# Designing a minibinder against a Paenibacillaceae HEAT repeat protein

Our target was a HEAT repeat protein from Paenibacillaceae, or possibly one domain of it. The binder was a 91-residue helical minibinder.

Target sequence: MSGTADLDFELKMCGKKVYVTYFELWDKPGFNDRPVREQMRQTGKDEGGIRMCIQAARRIAESGLQREALKVIANSPRVDPAARDKARVLLRS

Starting binder: MLSNEELKEKILELAEKKDYEKLFELFKKEFGVELKEDLPYYLLRYFFGDPDDEEDEAYKEVAKLIKEGFKNGEDPRDVVEKAVELILKNQ

Predicted complex (target, then binder):
């Protein structure tokens, strides 16, 4: 089906570290994006980049791939070690 | 649906033809892009993004060009064109 979420593509758009950093704010389908948008603005990220990350996280959640995303990140040897460790903690939940 | 290789070829074809309306429609259809002004960010991440790197490092210079172009009141079409040309040069 055209437009079906490709997890590797979505993690590329969002960034693996970014996805895990804000996981608790965008892991549920239908999440409210205002809180995560405000936190991302405080890091100096521009609005276009913020929208792109949020849209990717939303597509992951709507496709039910949140846990698969965490597994990919947990097994990514070059990703920031703190992000990898957090992904492993979240998977144990 | 298009394979990843077929999709990349179509994106490059449309970018070389400077058919930014069709390029936007392709990204809208395939990736859910909602705003035409965000297309340069998606193109930047599509061609230069490395999900394993520190976020945003790969595209800072191109993103600055895009941001300043819009801030300076440049025609959005011209800003998209410059971003696409820079992205393609670094392929």
């Amino acid at each position: 089906m055209s437009g079906t979420a490709d997890l590797d593509f979505e993690l590329k758009m969002c960034g693996k570290k970014v996805y895990v950093t804000y996981f608790e704010l965008w892991d549920k389908p239908g999440f409210n994006d205002r809180p995560v948008r405000e936190q991302m603005r405080q890091t100096g990220k521009d609005e276009g980049g913020i929208r792109m990350c949020i849209q990717a996280a939303r597509r992951i959640a709507e496709s039910g791939l949140q846990r698969e995303a965490l597994k990919v990140i947990a097994n990514s040897p070059r990703v920031d070690p703190a992000a990898r460790d957090k992904a492993r903690v979240l998977l144990r939940s | 649906m298009l394979s990843n290789e077929e999709l990349k070829e179509k994106i490059l074809e449309l970018a070389e033809k400077k058919d930014y309306e069709k390029l936007f429609e392709l990204f809208k259809k395939e990736f859910g892009v909602e705003l035409k002004e965000d297309l340069p960010y998606y193109l930047l991440r599509y061609f230069f993004g490395d999900p394993d790197d520190e976020e945003d490092e790969a595209y800072k210079e191109v993103a600055k060009l895009i941001k300043e172009g819009f801030k300076n009141g440049e025609d959005p079409r011209d800003v998209v064109e410059k971003a696409v040309e820079l992205i393609l040069k670094n392929q």

HEAT repeats are stacked pairs of helices that often serve as docking surfaces for other proteins. The site here mixed greasy and charged groups. Target Phe9, Met13 and Met52 offered nonpolar surface. Around them lay many basic residues, including Lys12, Lys16, Lys17, Lys45, Arg51 and Arg78, and two acids, Asp6 and Asp46.

The starting binder met this surface mostly through helix 3. Its Tyr41 hydrogen-bonded to target Asp46, Tyr42 packed on Met13 and Met52, Arg45 hydrogen-bonded to the backbone of Lys12, and Asp38 formed a salt bridge with Arg51. Phe31 and Tyr46 both packed on Phe9, and Leu35 lay on Arg51.

Every structure and every verdict below was computed; nobody measured binding in the laboratory. Each design was compared with the template, meaning the best design so far, and replaced it only if predicted to be better.

## L35E

For the L35E variant, the interface with the target was predicted to bind far worse, so the template stayed as it was. Leu35 sat in the loop before helix 3, packed against target Arg51. No reliable contact could be assigned to Glu35. Losing leucine's nonpolar surface probably hurt, and a charge opposite to arginine's evidently did not make up for it.

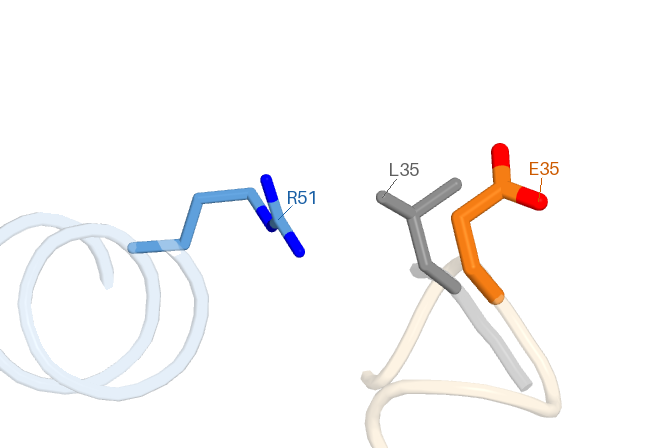
Close-up of L35E laid onto the earlier design's pose, with the old side chain gray, the new one orange and target Arg51 blue. Dashes in these pictures mark polar contacts in a single prediction; some don't hold up in repeat predictions, and the text doesn't count them.

## D50E + D53S

The D50E + D53S variant was predicted to show weaker binding than the template, which was kept. Both positions lay in the loop after helix 3. Asp50 had no steady partner, while Asp53 only grazed target Arg78. Neither new side chain had a contact we could trust. Serine's missing negative charge near Arg78 may have mattered, but the two substitutions were not separated.

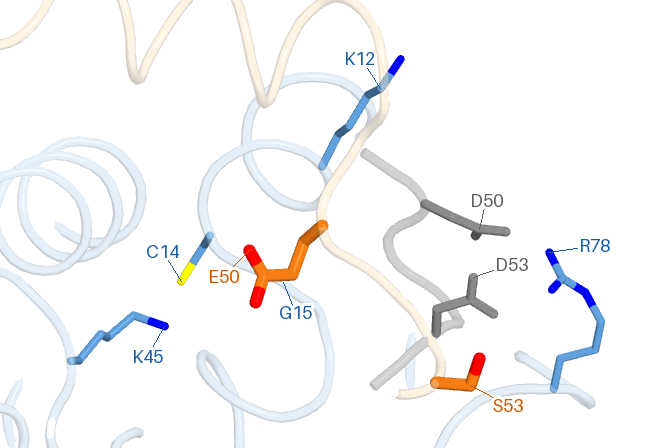
Close-up of D50E and D53S laid onto the earlier design's pose, with target Lys12, Cys14, Gly15, Lys45 and Arg78.

## F31L + L35Q + E37T + Y59F

With F31L + L35Q + E37T + Y59F applied, contact with the target was expected to weaken, and the template did not change. In helix 2, Phe31 had packed on target Phe9. Leu35 had covered Arg51, which Glu37, at the start of helix 3, touched only lightly. Tyr59, in helix 4, had no steady contact. The replacements' contacts could not be placed with confidence. Trading an aromatic ring and a greasy side chain for poorer matches is a plausible cause, though four changes came together.

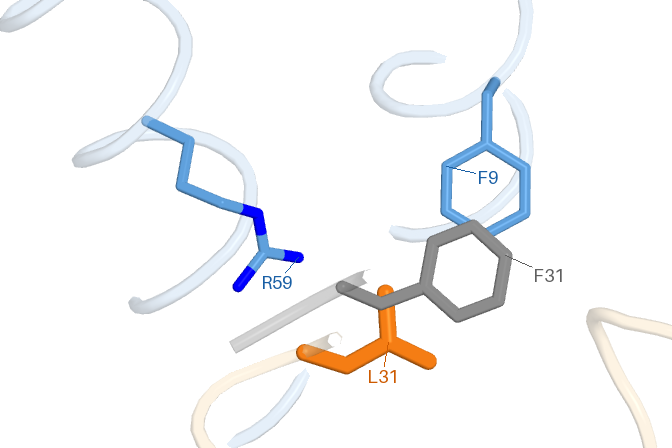
Close-up of F31L, with target Phe9 and Arg59.

## K29Q + V33L

Had K29Q + V33L been engineered into this binder, the target would, by the prediction, have found it a looser partner. The template was retained. Lys29 was in helix 2 and Val33 in the loop that follows, and neither had a steady contact with the target. Their replacements had none that could be trusted either, so the contacts do not explain this result.

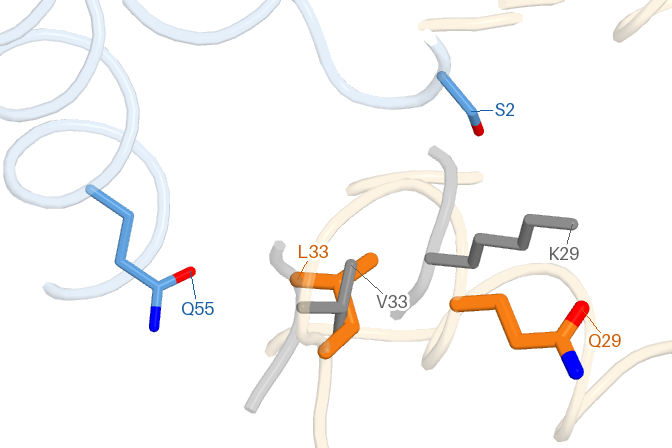
Close-up of K29Q and V33L laid onto the earlier design's pose, with target Ser2 and Gln55.

## N4F

For the N4F variant, the interface was predicted to bind far worse, and the template stood. Asn4, in helix 1, had brushed against target Asp6. Phe4 gave no dependable contact. The likely problem is polarity: a large nonpolar ring is a poor neighbor for a charged aspartate.

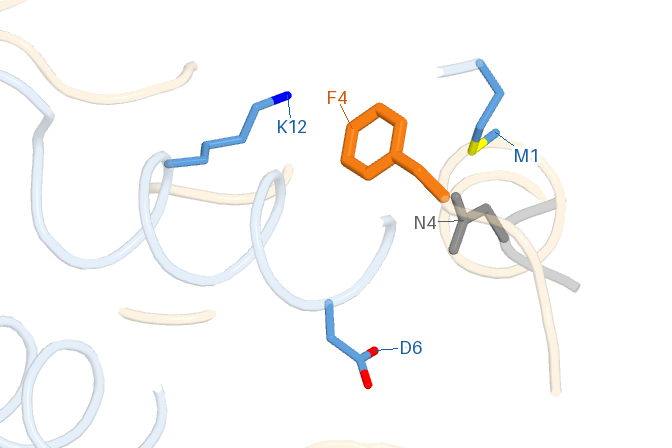
Close-up of N4F, with target Met1, Asp6 and Lys12.

## Y41S + Y42F + D53E + E54D

The Y41S + Y42F + D53E + E54D variant was predicted to show weaker binding than the template, so none of it was carried forward. In helix 3, Tyr41 had hydrogen-bonded to target Asp46 and packed on Asp46, Gly48 and Met52. Its neighbor Tyr42 had packed on Met13 and Met52 and hydrogen-bonded to Gln55. In the loop beyond, Asp53 merely grazed Arg78, and Glu54 had no steady contact. The new contacts were too uncertain to read. Serine is probably too small to replace Tyr41's packing, but this design cannot assign the loss to one position.

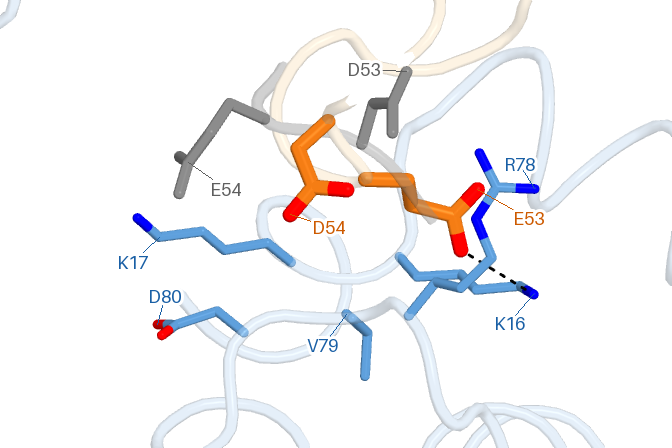
Close-up of D53E and E54D, with target Lys16, Lys17, Arg78, Val79 and Asp80.

## E30Y

With E30Y applied, contact with the target was expected to persist about unchanged, and the template was kept. Glu30, near the end of helix 2, had no steady target contact. Tyr30 only skimmed Arg59. So light a touch probably added little, even from a large aromatic side chain.

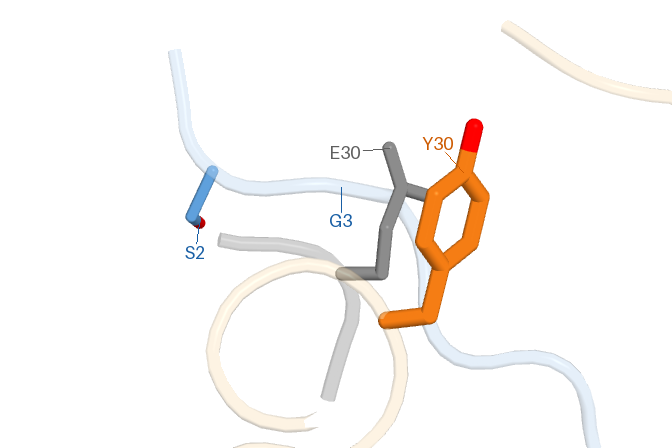
Close-up of E30Y, with target Ser2 and Gly3.

## F31M

Had F31M been engineered into this binder, the target would, by the prediction, have found it a much looser partner. Phe31 therefore stayed. It had packed on target Phe9, and Met31 offered no contact we could rely on. Methionine is nonpolar and flexible but has no ring, so aromatic character probably matters here.

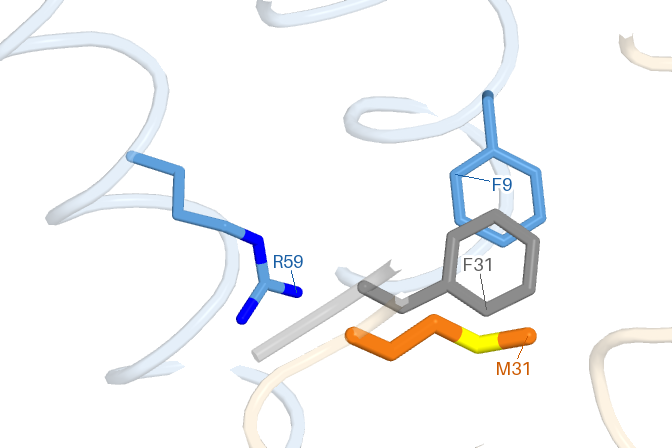
Close-up of F31M, with target Phe9 and Arg59.

## N4K + E5K + E30Y + E55P

For the N4K + E5K + E30Y + E55P variant, the interface was predicted to bind better, and all four substitutions entered the new template. The binder's pose shifted. In helix 1, Asn4 had only brushed Asp6, whereas Lys4 packed on target Ala5. Lys5 and Tyr30 had no steady contact, just like the glutamates they replaced. In the loop, Pro55 grazed Arg78 where Glu55 had touched nothing steadily. Elsewhere, the binder's Tyr41 gained packing on Gly49. A positive charge at position 4, close to acidic Asp6, may have helped, but the four contributions remain tangled together.

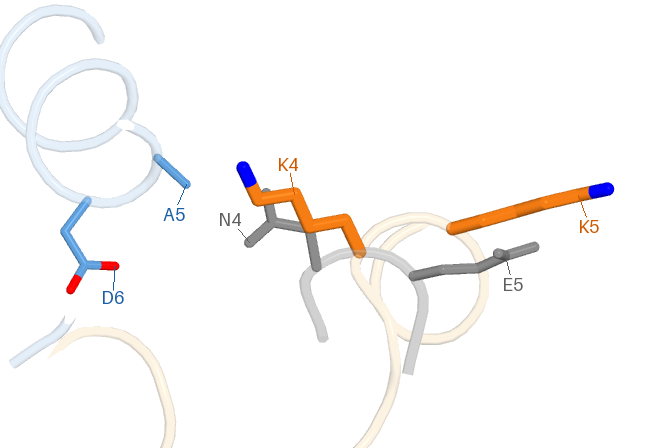
Close-up of N4K and E5K, with target Ala5 and Asp6.

## L35V + D38M + E54P + D56E

The L35V + D38M + E54P + D56E variant was predicted to show far weaker binding than the template, which was left alone. Leu35 had packed on target Arg51, and Asp38, in helix 3, had formed a salt bridge with that same arginine. Glu54, in the loop, had packed on Arg78, while Asp56 had no steady contact. No new contact was clear. Methionine cannot form Asp38's salt bridge, which is one likely cost among four simultaneous changes.

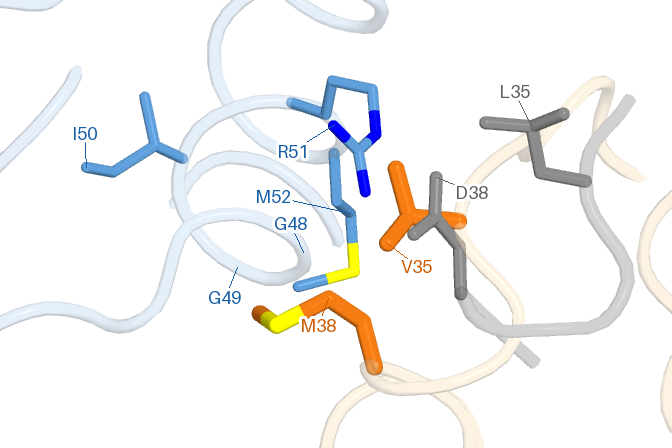
Close-up of D38M and L35V laid onto the earlier design's pose, with target Gly48, Gly49, Ile50, Arg51 and Met52.

## E57K

With E57K applied, contact with the target was expected to persist about unchanged, and the substitution was not adopted. Position 57 opened helix 4. Neither Glu57 nor Lys57 had a steady target contact, so even a full reversal of charge probably had little to act on.

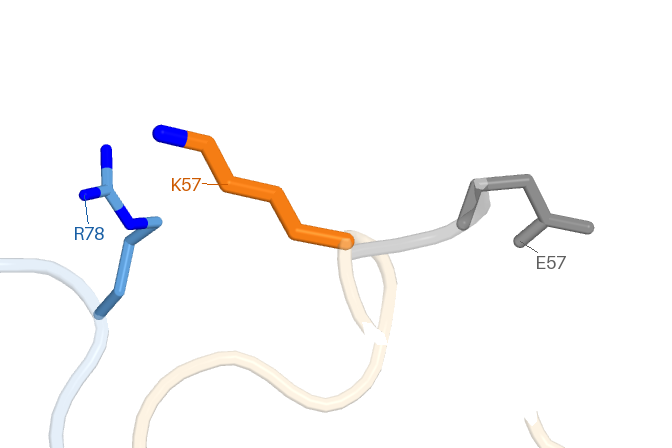
Close-up of E57K, with the old binder laid onto the new pose and target Arg78 shown.

## V79I

With V79I engineered into this binder, the target would, by the prediction, find it a much tighter partner. Ile79 therefore joined the template. The position lay in helix 5, and neither valine nor isoleucine had a steady contact with the target. The contacts do not explain so large a gain. An effect within the binder itself is possible, but nothing here demonstrates one.

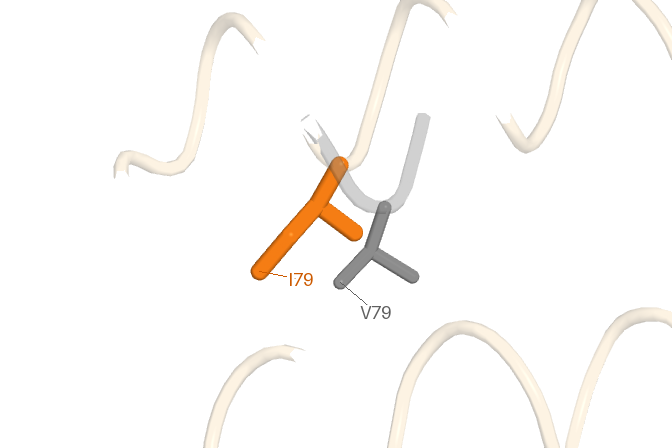
Close-up of V79I, with the old binder laid onto the new pose and no target residue close enough to be drawn.

## E37D + G49Y + D52H + E54Q

For the E37D + G49Y + D52H + E54Q variant, the interface was predicted to bind far worse, and the template held. In this template, Glu37 of helix 3 formed a salt bridge with target Arg51. In the loop, Gly49 lightly touched Lys12, Asp52 packed on Lys17, and Glu54 brushed Arg78. None of the four replacements had a contact that could be assigned reliably. Removing acidic groups at 52 and 54, beside basic target residues, may have contributed, but the design does not isolate them.

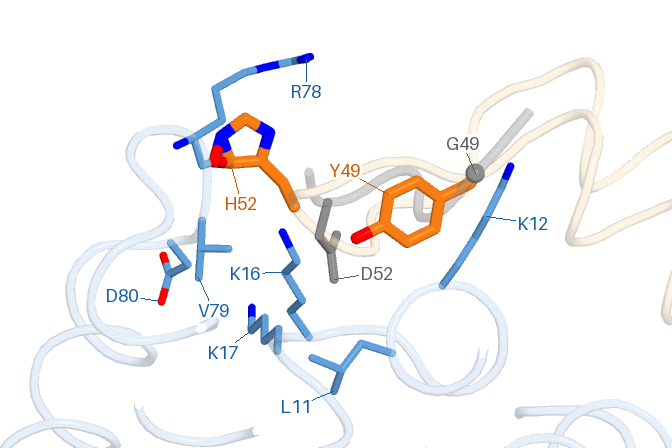
Close-up of D52H and G49Y, with target Leu11, Lys12, Lys16, Lys17, Arg78, Val79 and Asp80.

## M1S

The M1S variant was predicted to show weaker binding than the template, so Met1 was kept. This residue began the chain, in a loop ahead of helix 1. Neither methionine nor serine made a steady contact with the target, so the interface offers no explanation.

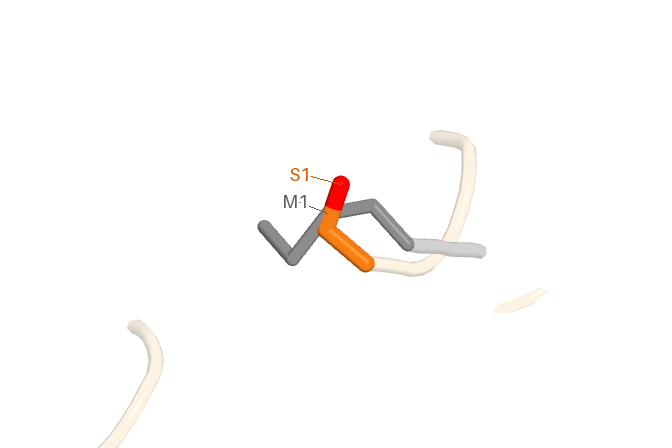
Close-up of M1S, with no target residue close enough to be drawn.

## K4N + L44I + Y46F + P51E

With K4N + L44I + Y46F + P51E applied, contact with the target was expected to weaken greatly, and the template stayed. Lys4 had formed a salt bridge with target Asp6; Asn4 had no steady contact. Position 44, in helix 3, was without one before and after. Phe46 packed on Phe9 and Met13, and its backbone hydrogen-bonded to Lys12, where Tyr46 had touched all three only lightly. Glu51, in the loop, grazed Lys16.

Other contacts moved in both directions. Tyr30 gained a backbone hydrogen bond to Arg59, and Asp50 and Asp52 gained salt bridges with Arg78 and Lys16. Arg45 lost its hydrogen bond to the backbone of Met13 but was no longer close to the like-charged Lys45, and Asp50 lost its packing on Gly15. The broken Lys4 salt bridge is a plausible cost, though the contacts as a whole are mixed.

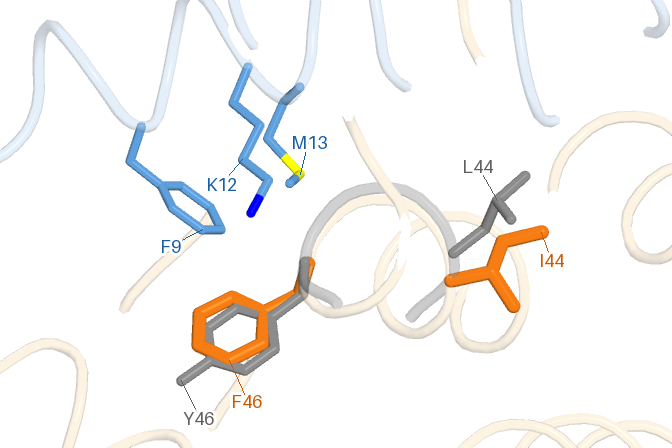
Close-up of Y46F and L44I, with target Phe9, Lys12 and Met13.

## D53E + A63E

With D53E + A63E engineered into this binder, the target would, by the prediction, find it a tighter partner. Both substitutions were carried forward. In the loop, Asp53 had packed on target Lys16 and formed a salt bridge with it, while its backbone hydrogen-bonded to Arg78. Glu53 kept the salt bridge and packed on Lys16, Arg78 and Val79, though that backbone bond was no longer seen. Position 63, in helix 4, had no steady contact before or after.

Elsewhere, Tyr46 gained a backbone hydrogen bond to Lys12, Glu54 a salt bridge with Arg78, and Lys67 packing on Asp46. Glutamate's extra length probably helped it cover more of the basic patch, but A63E came with it and its share is unknown.

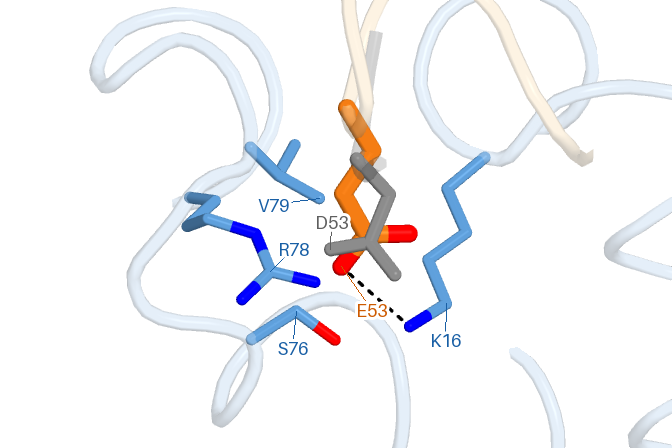
Close-up of D53E, with target Lys16, Ser76, Arg78 and Val79.

## The overall best design

That last design finished as the overall best, predicted to bind far better than the starting binder. It carried N4K + E5K + E30Y + D53E + E55P + A63E + V79I.

Final binder: MLSKKELKEKILELAEKKDYEKLFELFKKYFGVELKEDLPYYLLRYFFGDPDEEPDEAYKEVEKLIKEGFKNGEDPRDIVEKAVELILKNQ

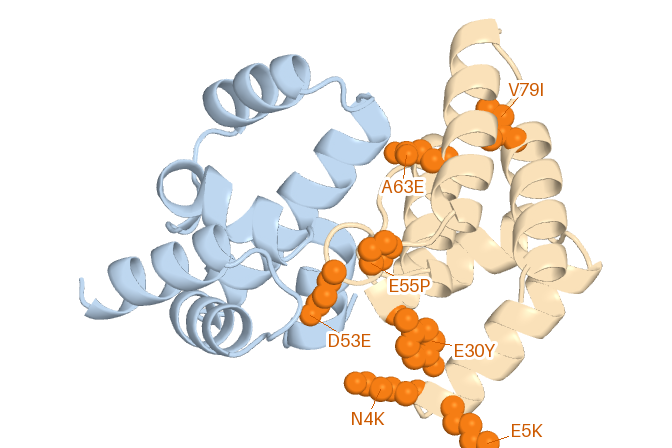
The whole final complex, with the target pale blue, the binder pale orange and the side chains that differ from the start shown as orange spheres.

## What this target wants from a binder

The predictions favor an aromatic side chain at binder position 31, against target Phe9. Methionine alone was predicted to be far worse there, and leucine appeared in a losing group. Position 35 favors leucine over Arg51: glutamate failed alone, while glutamine and valine failed only in company.

Helix 3 carries much of the remaining interface. Tyr41 and Tyr42 cover Met52, with Tyr41 also reaching Asp46 and Tyr42 reaching Met13. Asp38 pairs with Arg51, and Arg45 bonds to the backbone of Lys12 and Met13. These are sensible residues to keep, but 38, 41 and 42 were tested only within groups, and 45 never was.

At position 4, the predictions favor lysine, which pairs with target Asp6. Phenylalanine was poor there on its own; the evidence for lysine itself comes from groups. Around 50 to 54, acidic side chains suit Lys16, Lys17 and Arg78. Glutamate at 53 appeared in both a losing and a winning group, so its value probably depends on what surrounds it.

The things to avoid, then, are a negative charge at 35, a nonpolar ring at 4, the loss of the ring at 31 and, more tentatively, the loss of acids facing the basic patch. Finally, watch positions away from the interface. V79I brought a large predicted gain and M1S a predicted loss, both without a steady target contact, so a contact map alone would have missed them.